Mutating a minibinder against an acyl-CoA thioesterase

The target is an acyl-CoA thioesterase from unclassified Acidobacteriota.

Target sequence: MNPVTGEKPMKLPEKTVDVPISIRFRDLDALGHVNNATYFTYLEQARIGFRDHVVPEISGKSEFYSVVAENHLAYKKPIVFEDRIVVRCFLSHVREKSYRFNCIILNPETGEEKARGYSVMVGFNYKTGKVAPLNPAFMEPTRPYTVADE

Starting minibinder: GPPTEPFNEEKLTDDEMIAYLSPEIREYARYFKKWARRKFGKEGDNKELSDAEFAEALRDHEEYLRRQ

Predicted starting complex, target first:
């Protein structure tokens, strides 16, 4: 626990993926900062980039087996057009039907953290319209990118 | 109303988990299910599509949208 901020240190798994983000001029608000809602678009890009990096053979196929239930994001510093950022990605809290997709938005050259948080992903069968167990074709190859529970 | 507690699979049934999902996802699932059943001549049929049929339907639906 960091006594100044109240934040707990984030556990990291054996491996992570850095997904580069291209900041677009249309992402900015009138103050020249990336709009806070747009950060969730960056998280979506990160989930796609993570999948394409870790399990490229299932690109375009596996997303129908999980959907976002919740997004949690702590905003640390504003992002401006001139920033270079990645989303550092890893998984945690893996259960039968859900997991957390963790993200840290940071400048990879300086280490400056812009935001951090996670998305709660839920297995979902589009064919039945019901919650479903997570797809092993995604979960097994992602195990090295997953924080051990406890 | 939307759920007031954080998501926790260990405390939720499948039906309760559905309440955490965006309504747009459920609407898309219903739309796609109807589209896929029409593709295989199973409209109004209670039989489930096979995994192979579903995968084919997904590929074809994406191609259909590209043509629009």
């Amino acid at each position: 626990m960091n006594p100044v901020t109240g934040e707990k240190p984030m556990k990291l798994p054996e491996k992570t993926v850095d997904v580069p983000i291209s900041i677009r001029f249309r992402d900015l608000d009138a103050l020249g900062h990336v709009n806070n809602a747009t950060y969730f678009t960056y998280l979506e890009q990160a989930r796609i980039g993570f999948r394409d990096h870790v399990v490229p053979e299932i690109s375009g196929k596996s997303e129908f087996y999980s959907v976002v239930a919740e997004n949690h994001l702590a905003y640390k510093k504003p992002i401006v057009f001139e920033d270079r950022i990645v989303v550092r990605c890893f998984l945690s809290h893996v259960r039968e039907k859900s997991y957390r997709f963790n993200c840290i938005i940071l400048n990879p050259e300086t280490g400056e953290e812009k935001a951090r948080g996670y998305s709660v992903m839920v297995g979902f069968n589009y064919k039945t319209g019901k919650v479903a167990p997570l797809n092993p074709a995604f979960m097994e190859p992602t195990r090295p990118y997953t924080v051990a529970d406890e | 109303g939307p759920p007031t507690e954080p998501f926790n699979e260990e405390k939720l049934t499948d039906d309760e988990m559905i309440a955490y999902l965006s309504p747009e996802i459920r609407e898309y699932a219903r739309y796609f299910k109807k589209w896929a059943r029409r593709k295989f001549g199973k409209e109004g049929d209670n039989k489930e599509l096979s995994d192979a049929e579903f995968a084919e339907a997904l590929r074809d639906h994406e191609e259909y949208l590209r043509r629009q």

Every structure and outcome here comes from computation, and none has been measured.

1. Is tyrosine in place of the binder's Phe7 predicted to strengthen or weaken binding? To weaken it. Phe7 sits in a loop and lies against the target's Glu70, Ser98, Val120 and Val122, with a hydrogen bond to Glu70 that involves the backbone. Tyrosine adds only a hydroxyl, yet the candidate cannot be placed reliably on the target. This partly hydrophobic site may have little room for the extra group.

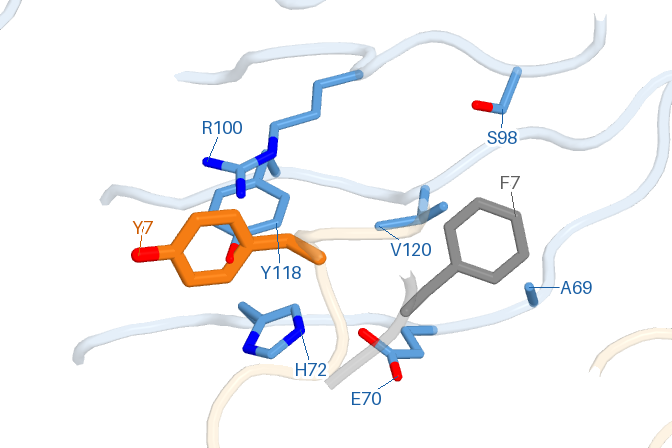
Tyrosine (orange) in place of Phe7 (gray), laid onto the earlier pose near target residues (blue) including Glu70, Ser98 and Val120. Only one of the repeated predictions is pictured each time, with dashes for its possible hydrogen bonds; only those that persist from model to model count as bonds in the text.

2. What is the predicted consequence for binding of leucine in place of the binder's Phe7? Decline. Leucine is hydrophobic too, but it lacks the flat ring that rests on the target's Val120 and Val122, and no dependable binding position emerges. Hydrophobicity alone seems insufficient here.

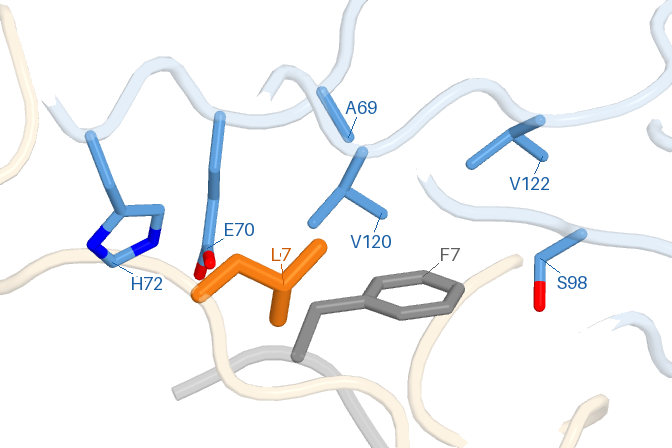
Leucine in place of Phe7, laid onto the earlier pose near the target's Glu70, Ser98, Val120 and Val122.

3. Does methionine in place of the binder's Phe7 leave the target bound more firmly than the best design so far does? No, less firmly, according to the prediction. A flexible side chain could in principle mould itself to the same target valines, but the modelled complex is uncertain. The site may prefer a rigid ring.

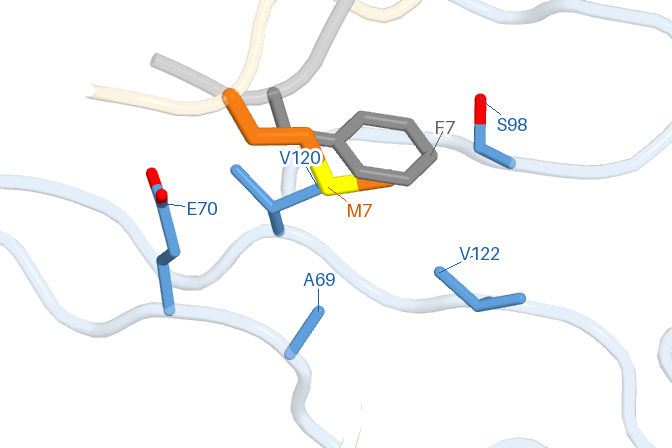
Methionine in place of Phe7, with the target's Glu70, Ser98, Val120 and Val122.

4. What's the verdict on isoleucine in place of the binder's Tyr20? Unfavourable, with weaker predicted binding. Tyr20, in the first helix, rests against Glu70 on a target strand. With isoleucine, the binder's placement becomes doubtful. A shorter, wholly nonpolar side chain is plausibly a poorer neighbour for that glutamate.

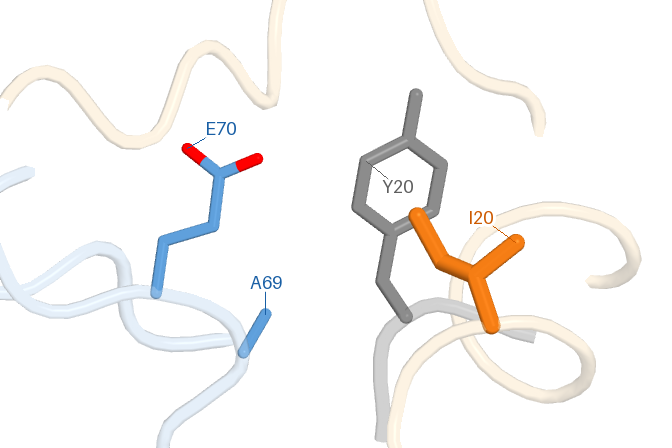
Isoleucine in place of Tyr20, laid onto the earlier pose beside the target's Ala69 and Glu70.

5. If we swap in tryptophan in place of the binder's Phe7, does the binder hold on any differently? Yes, it is predicted to lose hold. Tryptophan brings a larger aromatic surface to the site around the target's Ser98, Val120 and Val122, but yields no trustworthy complex. Since larger rings and non-aromatic side chains both fare worse, the site appears to select phenylalanine's particular size and shape.

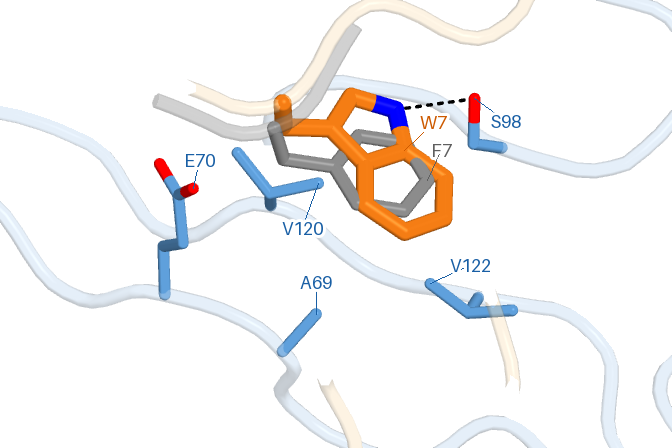
Tryptophan in place of Phe7, with the target's Glu70, Ser98, Val120 and Val122.

6. What's the likely effect of proline in place of the binder's Glu10? Likely a loss in binding, by the prediction. Glu10, in a loop, forms a salt bridge with the target's Arg95. Proline removes the charge and restricts the backbone, and the binding arrangement is left unresolved. Either change could be responsible.

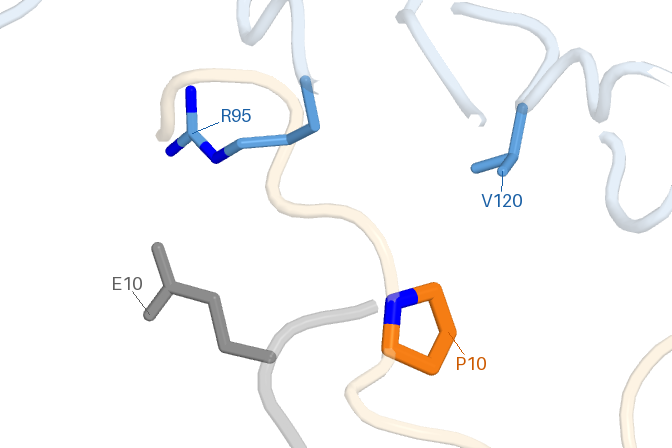
Proline in place of Glu10, laid onto the earlier pose near the target's Arg95 and Val120.

7. Is glutamine in place of the binder's Leu49 predicted to strengthen or weaken binding? To weaken it. This loop residue makes a backbone hydrogen bond with the target's Lys127, and the glutamine candidate has no reliable placement. Glutamine has the same backbone, so that contact does not explain the result. Leucine's side chain may help hold the loop in position.

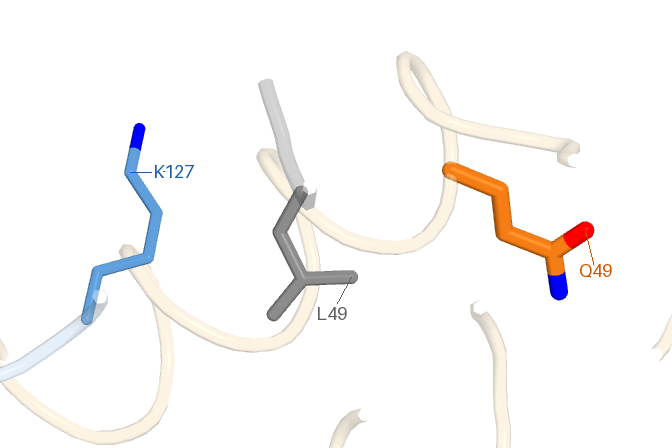
Glutamine in place of Leu49, laid onto the earlier pose beside the target's Lys127.

8. What is the predicted consequence for binding of phenylalanine in place of the binder's Leu21? Improvement. Leu21, just after the first helix, covers a hydrophobic patch formed by Val67, Ala69, Val122 and Phe124 on the target's strands. Phenylalanine keeps these contacts and also reaches Val131, so the broader ring probably fills the patch better.

Elsewhere, the binder's Phe7 and Tyr20 gain contact with the target's Ala69. Its Asp14 and Met17 stop nestling against the target's Lys97, though Asp14 keeps its salt bridge, and its Ile25 leaves the target's Phe124. This candidate becomes the best design so far, and Phe21 is carried forward.

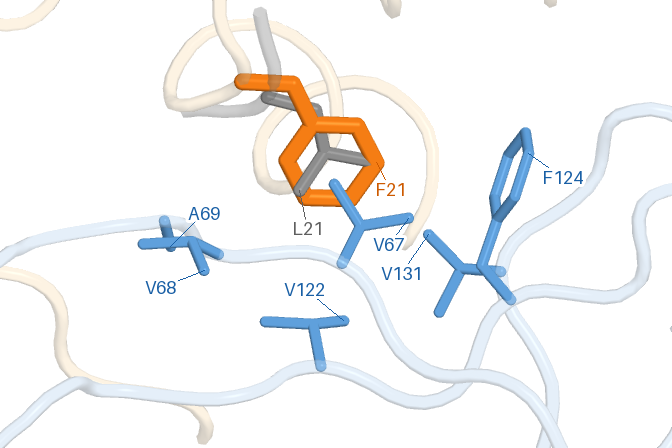
Phenylalanine in place of Leu21, with the target's Val67, Ala69, Val122, Phe124 and Val131.

9. Does methionine in place of the binder's Phe54 leave the target bound more firmly than the best design so far does? No, it is predicted to be held about as firmly. Phe54, in the fourth helix, touches the target's Ser62, Tyr126 and Lys127, while methionine makes no consistent contact. The ring's contacts therefore seem to contribute little overall. The mutation is not kept.

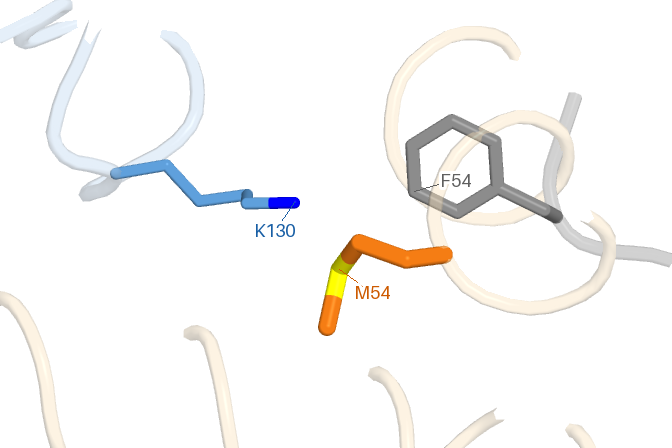
Methionine in place of Phe54, with the old binder laid onto the new pose and the target's Lys130 drawn.

10. What's the verdict on lysine in place of the binder's Ile18? Very unfavourable, with much weaker predicted binding. Ile18, in the first helix, lies against the target's Val131, part of the patch that the binder's Phe21 covers. With lysine, the complex cannot be modelled convincingly. Putting a charge against this nonpolar surface is probably costly.

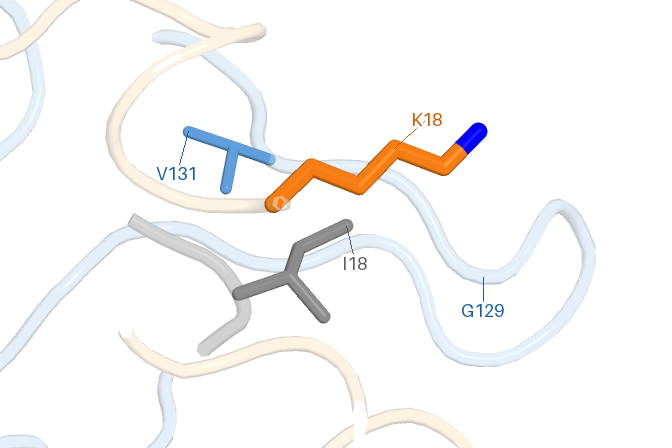
Lysine in place of Ile18, with the target's Gly129 and Val131.

11. If we swap in glutamate in place of the binder's Asp14, does the binder hold on any differently? Yes, its predicted hold weakens. Asp14, in the first helix, forms a salt bridge with the target's Lys97 and touches Val131. Glutamate keeps the charge but is one carbon longer, and the binder's position becomes uncertain. Reach seems to matter here as well as charge.

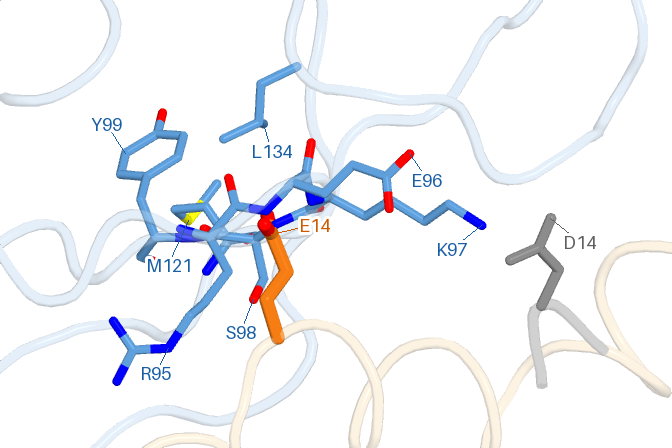
Glutamate in place of Asp14, laid onto the earlier pose near the target's Arg95, Glu96, Lys97 and Ser98.

12. What's the likely effect of leucine in place of the binder's Asp51? A large predicted loss in binding. Asp51, in the fourth helix, forms a salt bridge with Lys127 in a target loop. Leucine is roughly similar in shape but cannot pair with a charge, and no dependable complex results. The salt bridge may be an important anchor for this part of the binder.

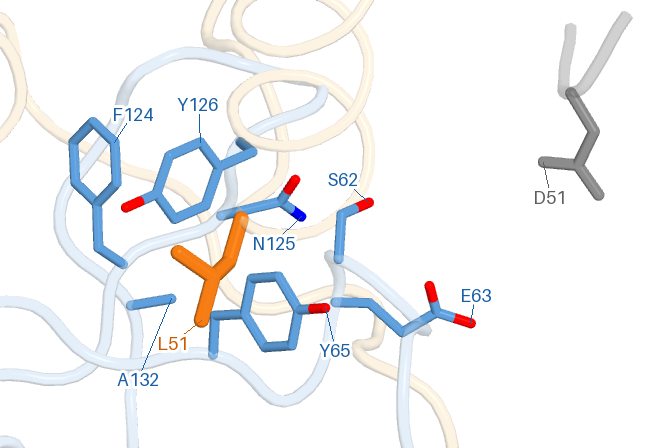
Leucine in place of Asp51, laid onto the earlier pose near the target's Ser62, Glu63, Tyr65 and Tyr126.

13. Is phenylalanine in place of the binder's Tyr28 predicted to strengthen or weaken binding? Neither; predicted binding stays about the same. Tyr28, in the second helix, meets the target's Phe124 and Tyr126 and hydrogen bonds to the backbone of Tyr126. Phenylalanine loses that bond and the Phe124 contact but still leans on Tyr126, suggesting that the ring matters more than the hydroxyl. Tyr28 stays.

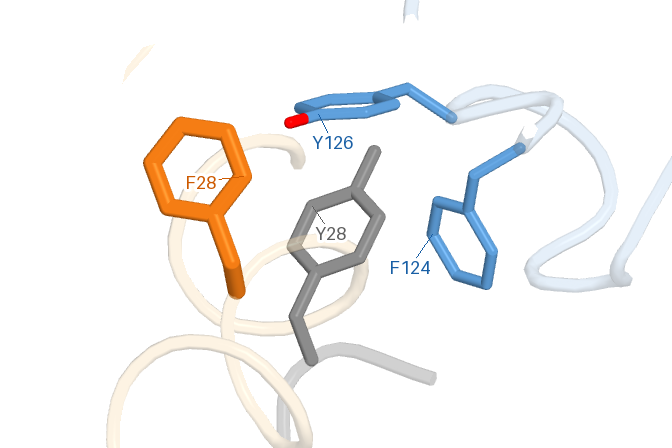
Phenylalanine in place of Tyr28, with the target's Phe124 and Tyr126.

14. What is the predicted consequence for binding of leucine in place of the binder's Phe54? Improvement, and a large one. Where phenylalanine lies against the target's Ser62, Tyr126 and Lys127, leucine only grazes the last two. Meanwhile, the binder's Ile25 regains the target's Phe124, and its Phe32 gains contact with the target's Lys127 and Thr128.

Leucine's own contacts do not explain the gain, and simply removing the ring cannot either, since methionine made no real difference. Its compact, branched shape may let the second helix settle more closely against the target. Leu54 joins Phe21 in the best design so far.

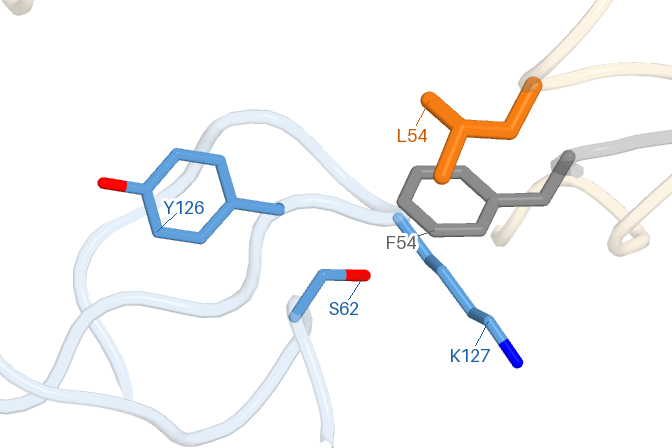
Leucine in place of Phe54, with the target's Ser62, Tyr126 and Lys127.

15. Does histidine in place of the binder's Phe32 leave the target bound more firmly than the best design so far does? Yes, more firmly in the prediction. Phe32, in the second helix, sits against the target's Lys127, Thr128 and Gly129. Histidine preserves those contacts and adds a hydrogen bond to the backbone of Thr128. A ring with polar nitrogens probably suits this turn better than one that cannot satisfy its backbone groups. His32 is carried forward with Phe21 and Leu54.

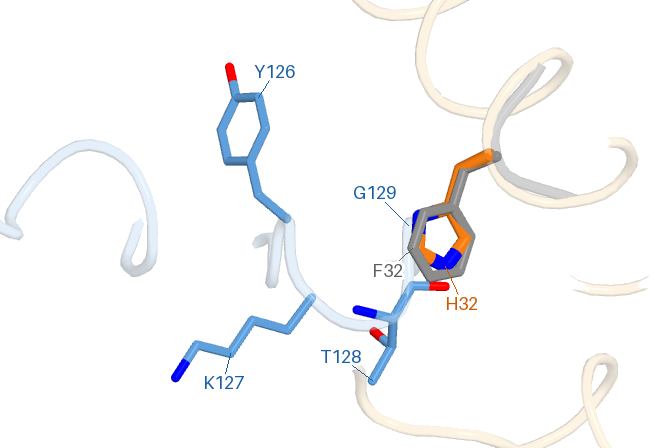
Histidine in place of Phe32, with the target's Tyr126, Lys127, Thr128 and Gly129.

16. What's the verdict on threonine in place of the binder's Phe7? Strongly unfavourable, with far weaker predicted binding. Phe7 now spans the target's Ala69, Glu70, Ser98, Val120 and Val122. Small, polar threonine could cover little of that surface, and the candidate cannot be positioned with any certainty. This again points to a close fit between the site and phenylalanine.

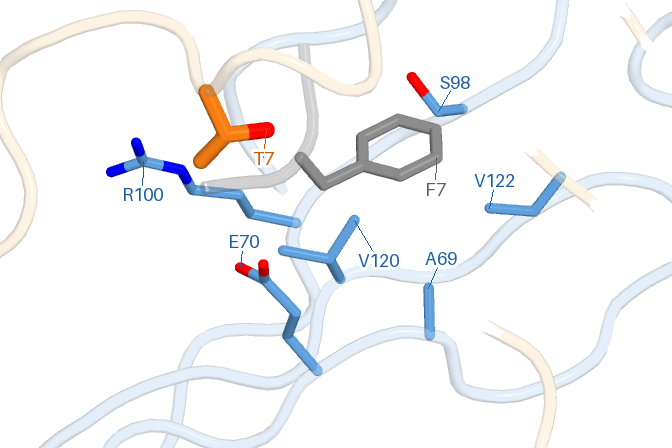
Threonine in place of Phe7, laid onto the earlier pose near the target's Ala69, Glu70, Ser98, Val120 and Val122.

17. If we swap in tyrosine in place of the binder's His61, does the binder hold on any differently? Not really; predicted binding is much as before. Neither side chain, in the fourth helix, makes lasting contact with the target. The binder's Met17 picks up contact with the target's Lys97, and its Ile18 with the target's Val131, but these bring no clear benefit. His61 stays.

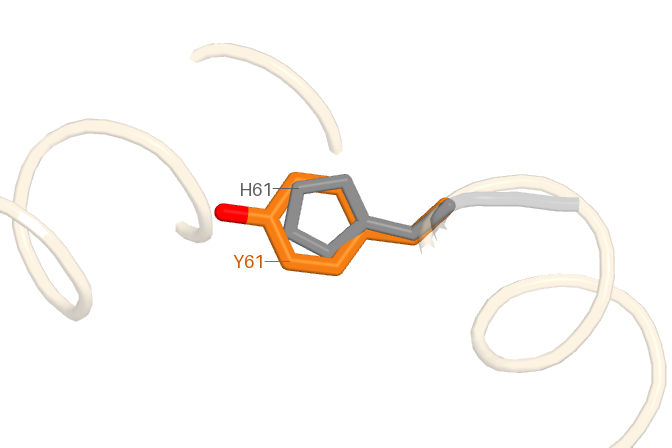
Tyrosine in place of His61, with no target residue close enough to be drawn.

The best design overall is candidate 15, which has phenylalanine in place of Leu21, histidine in place of Phe32 and leucine in place of Phe54. It is predicted to bind far better than the starting design, and its interface is modelled with confidence.

Final sequence: GPPTEPFNEEKLTDDEMIAYFSPEIREYARYHKKWARRKFGKEGDNKELSDAELAEALRDHEEYLRRQ

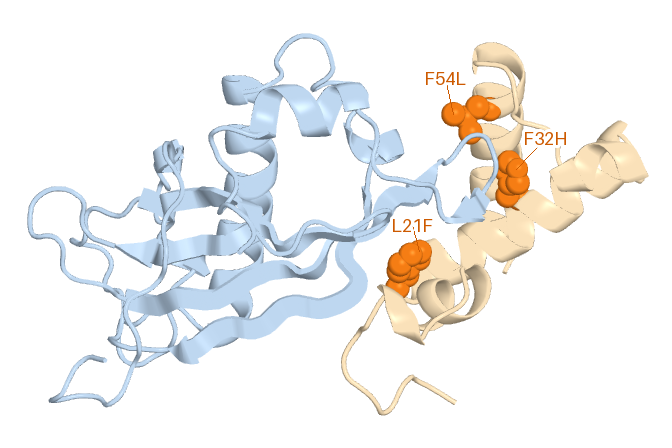
The final complex, with the target in pale blue, the binder in pale orange and the side chains that differ from the start as orange spheres.

What does this target want from a binder? The predictions favour well-fitted nonpolar side chains over its strands. Phenylalanine suits binder position 7, against the target's Val120 and Val122, and position 21, across the patch from the target's Val67 to Phe124 and Val131. The binder's Ile18 and Tyr20 are worth keeping alongside them.

Around the target's Tyr126 to Gly129, the predictions favour an aromatic ring at binder position 28, a hydrogen-bonding histidine at 32, and leucines at 49 and 54. They also favour aspartates at 14 and 51, paired with the target's Lys97 and Lys127.

The changes they disfavour are larger, non-aromatic or polar replacements for the binder's Phe7, proline at 10, a longer acid at 14, lysine at 18, isoleucine at 20, glutamine at 49, and a nonpolar side chain such as leucine at 51.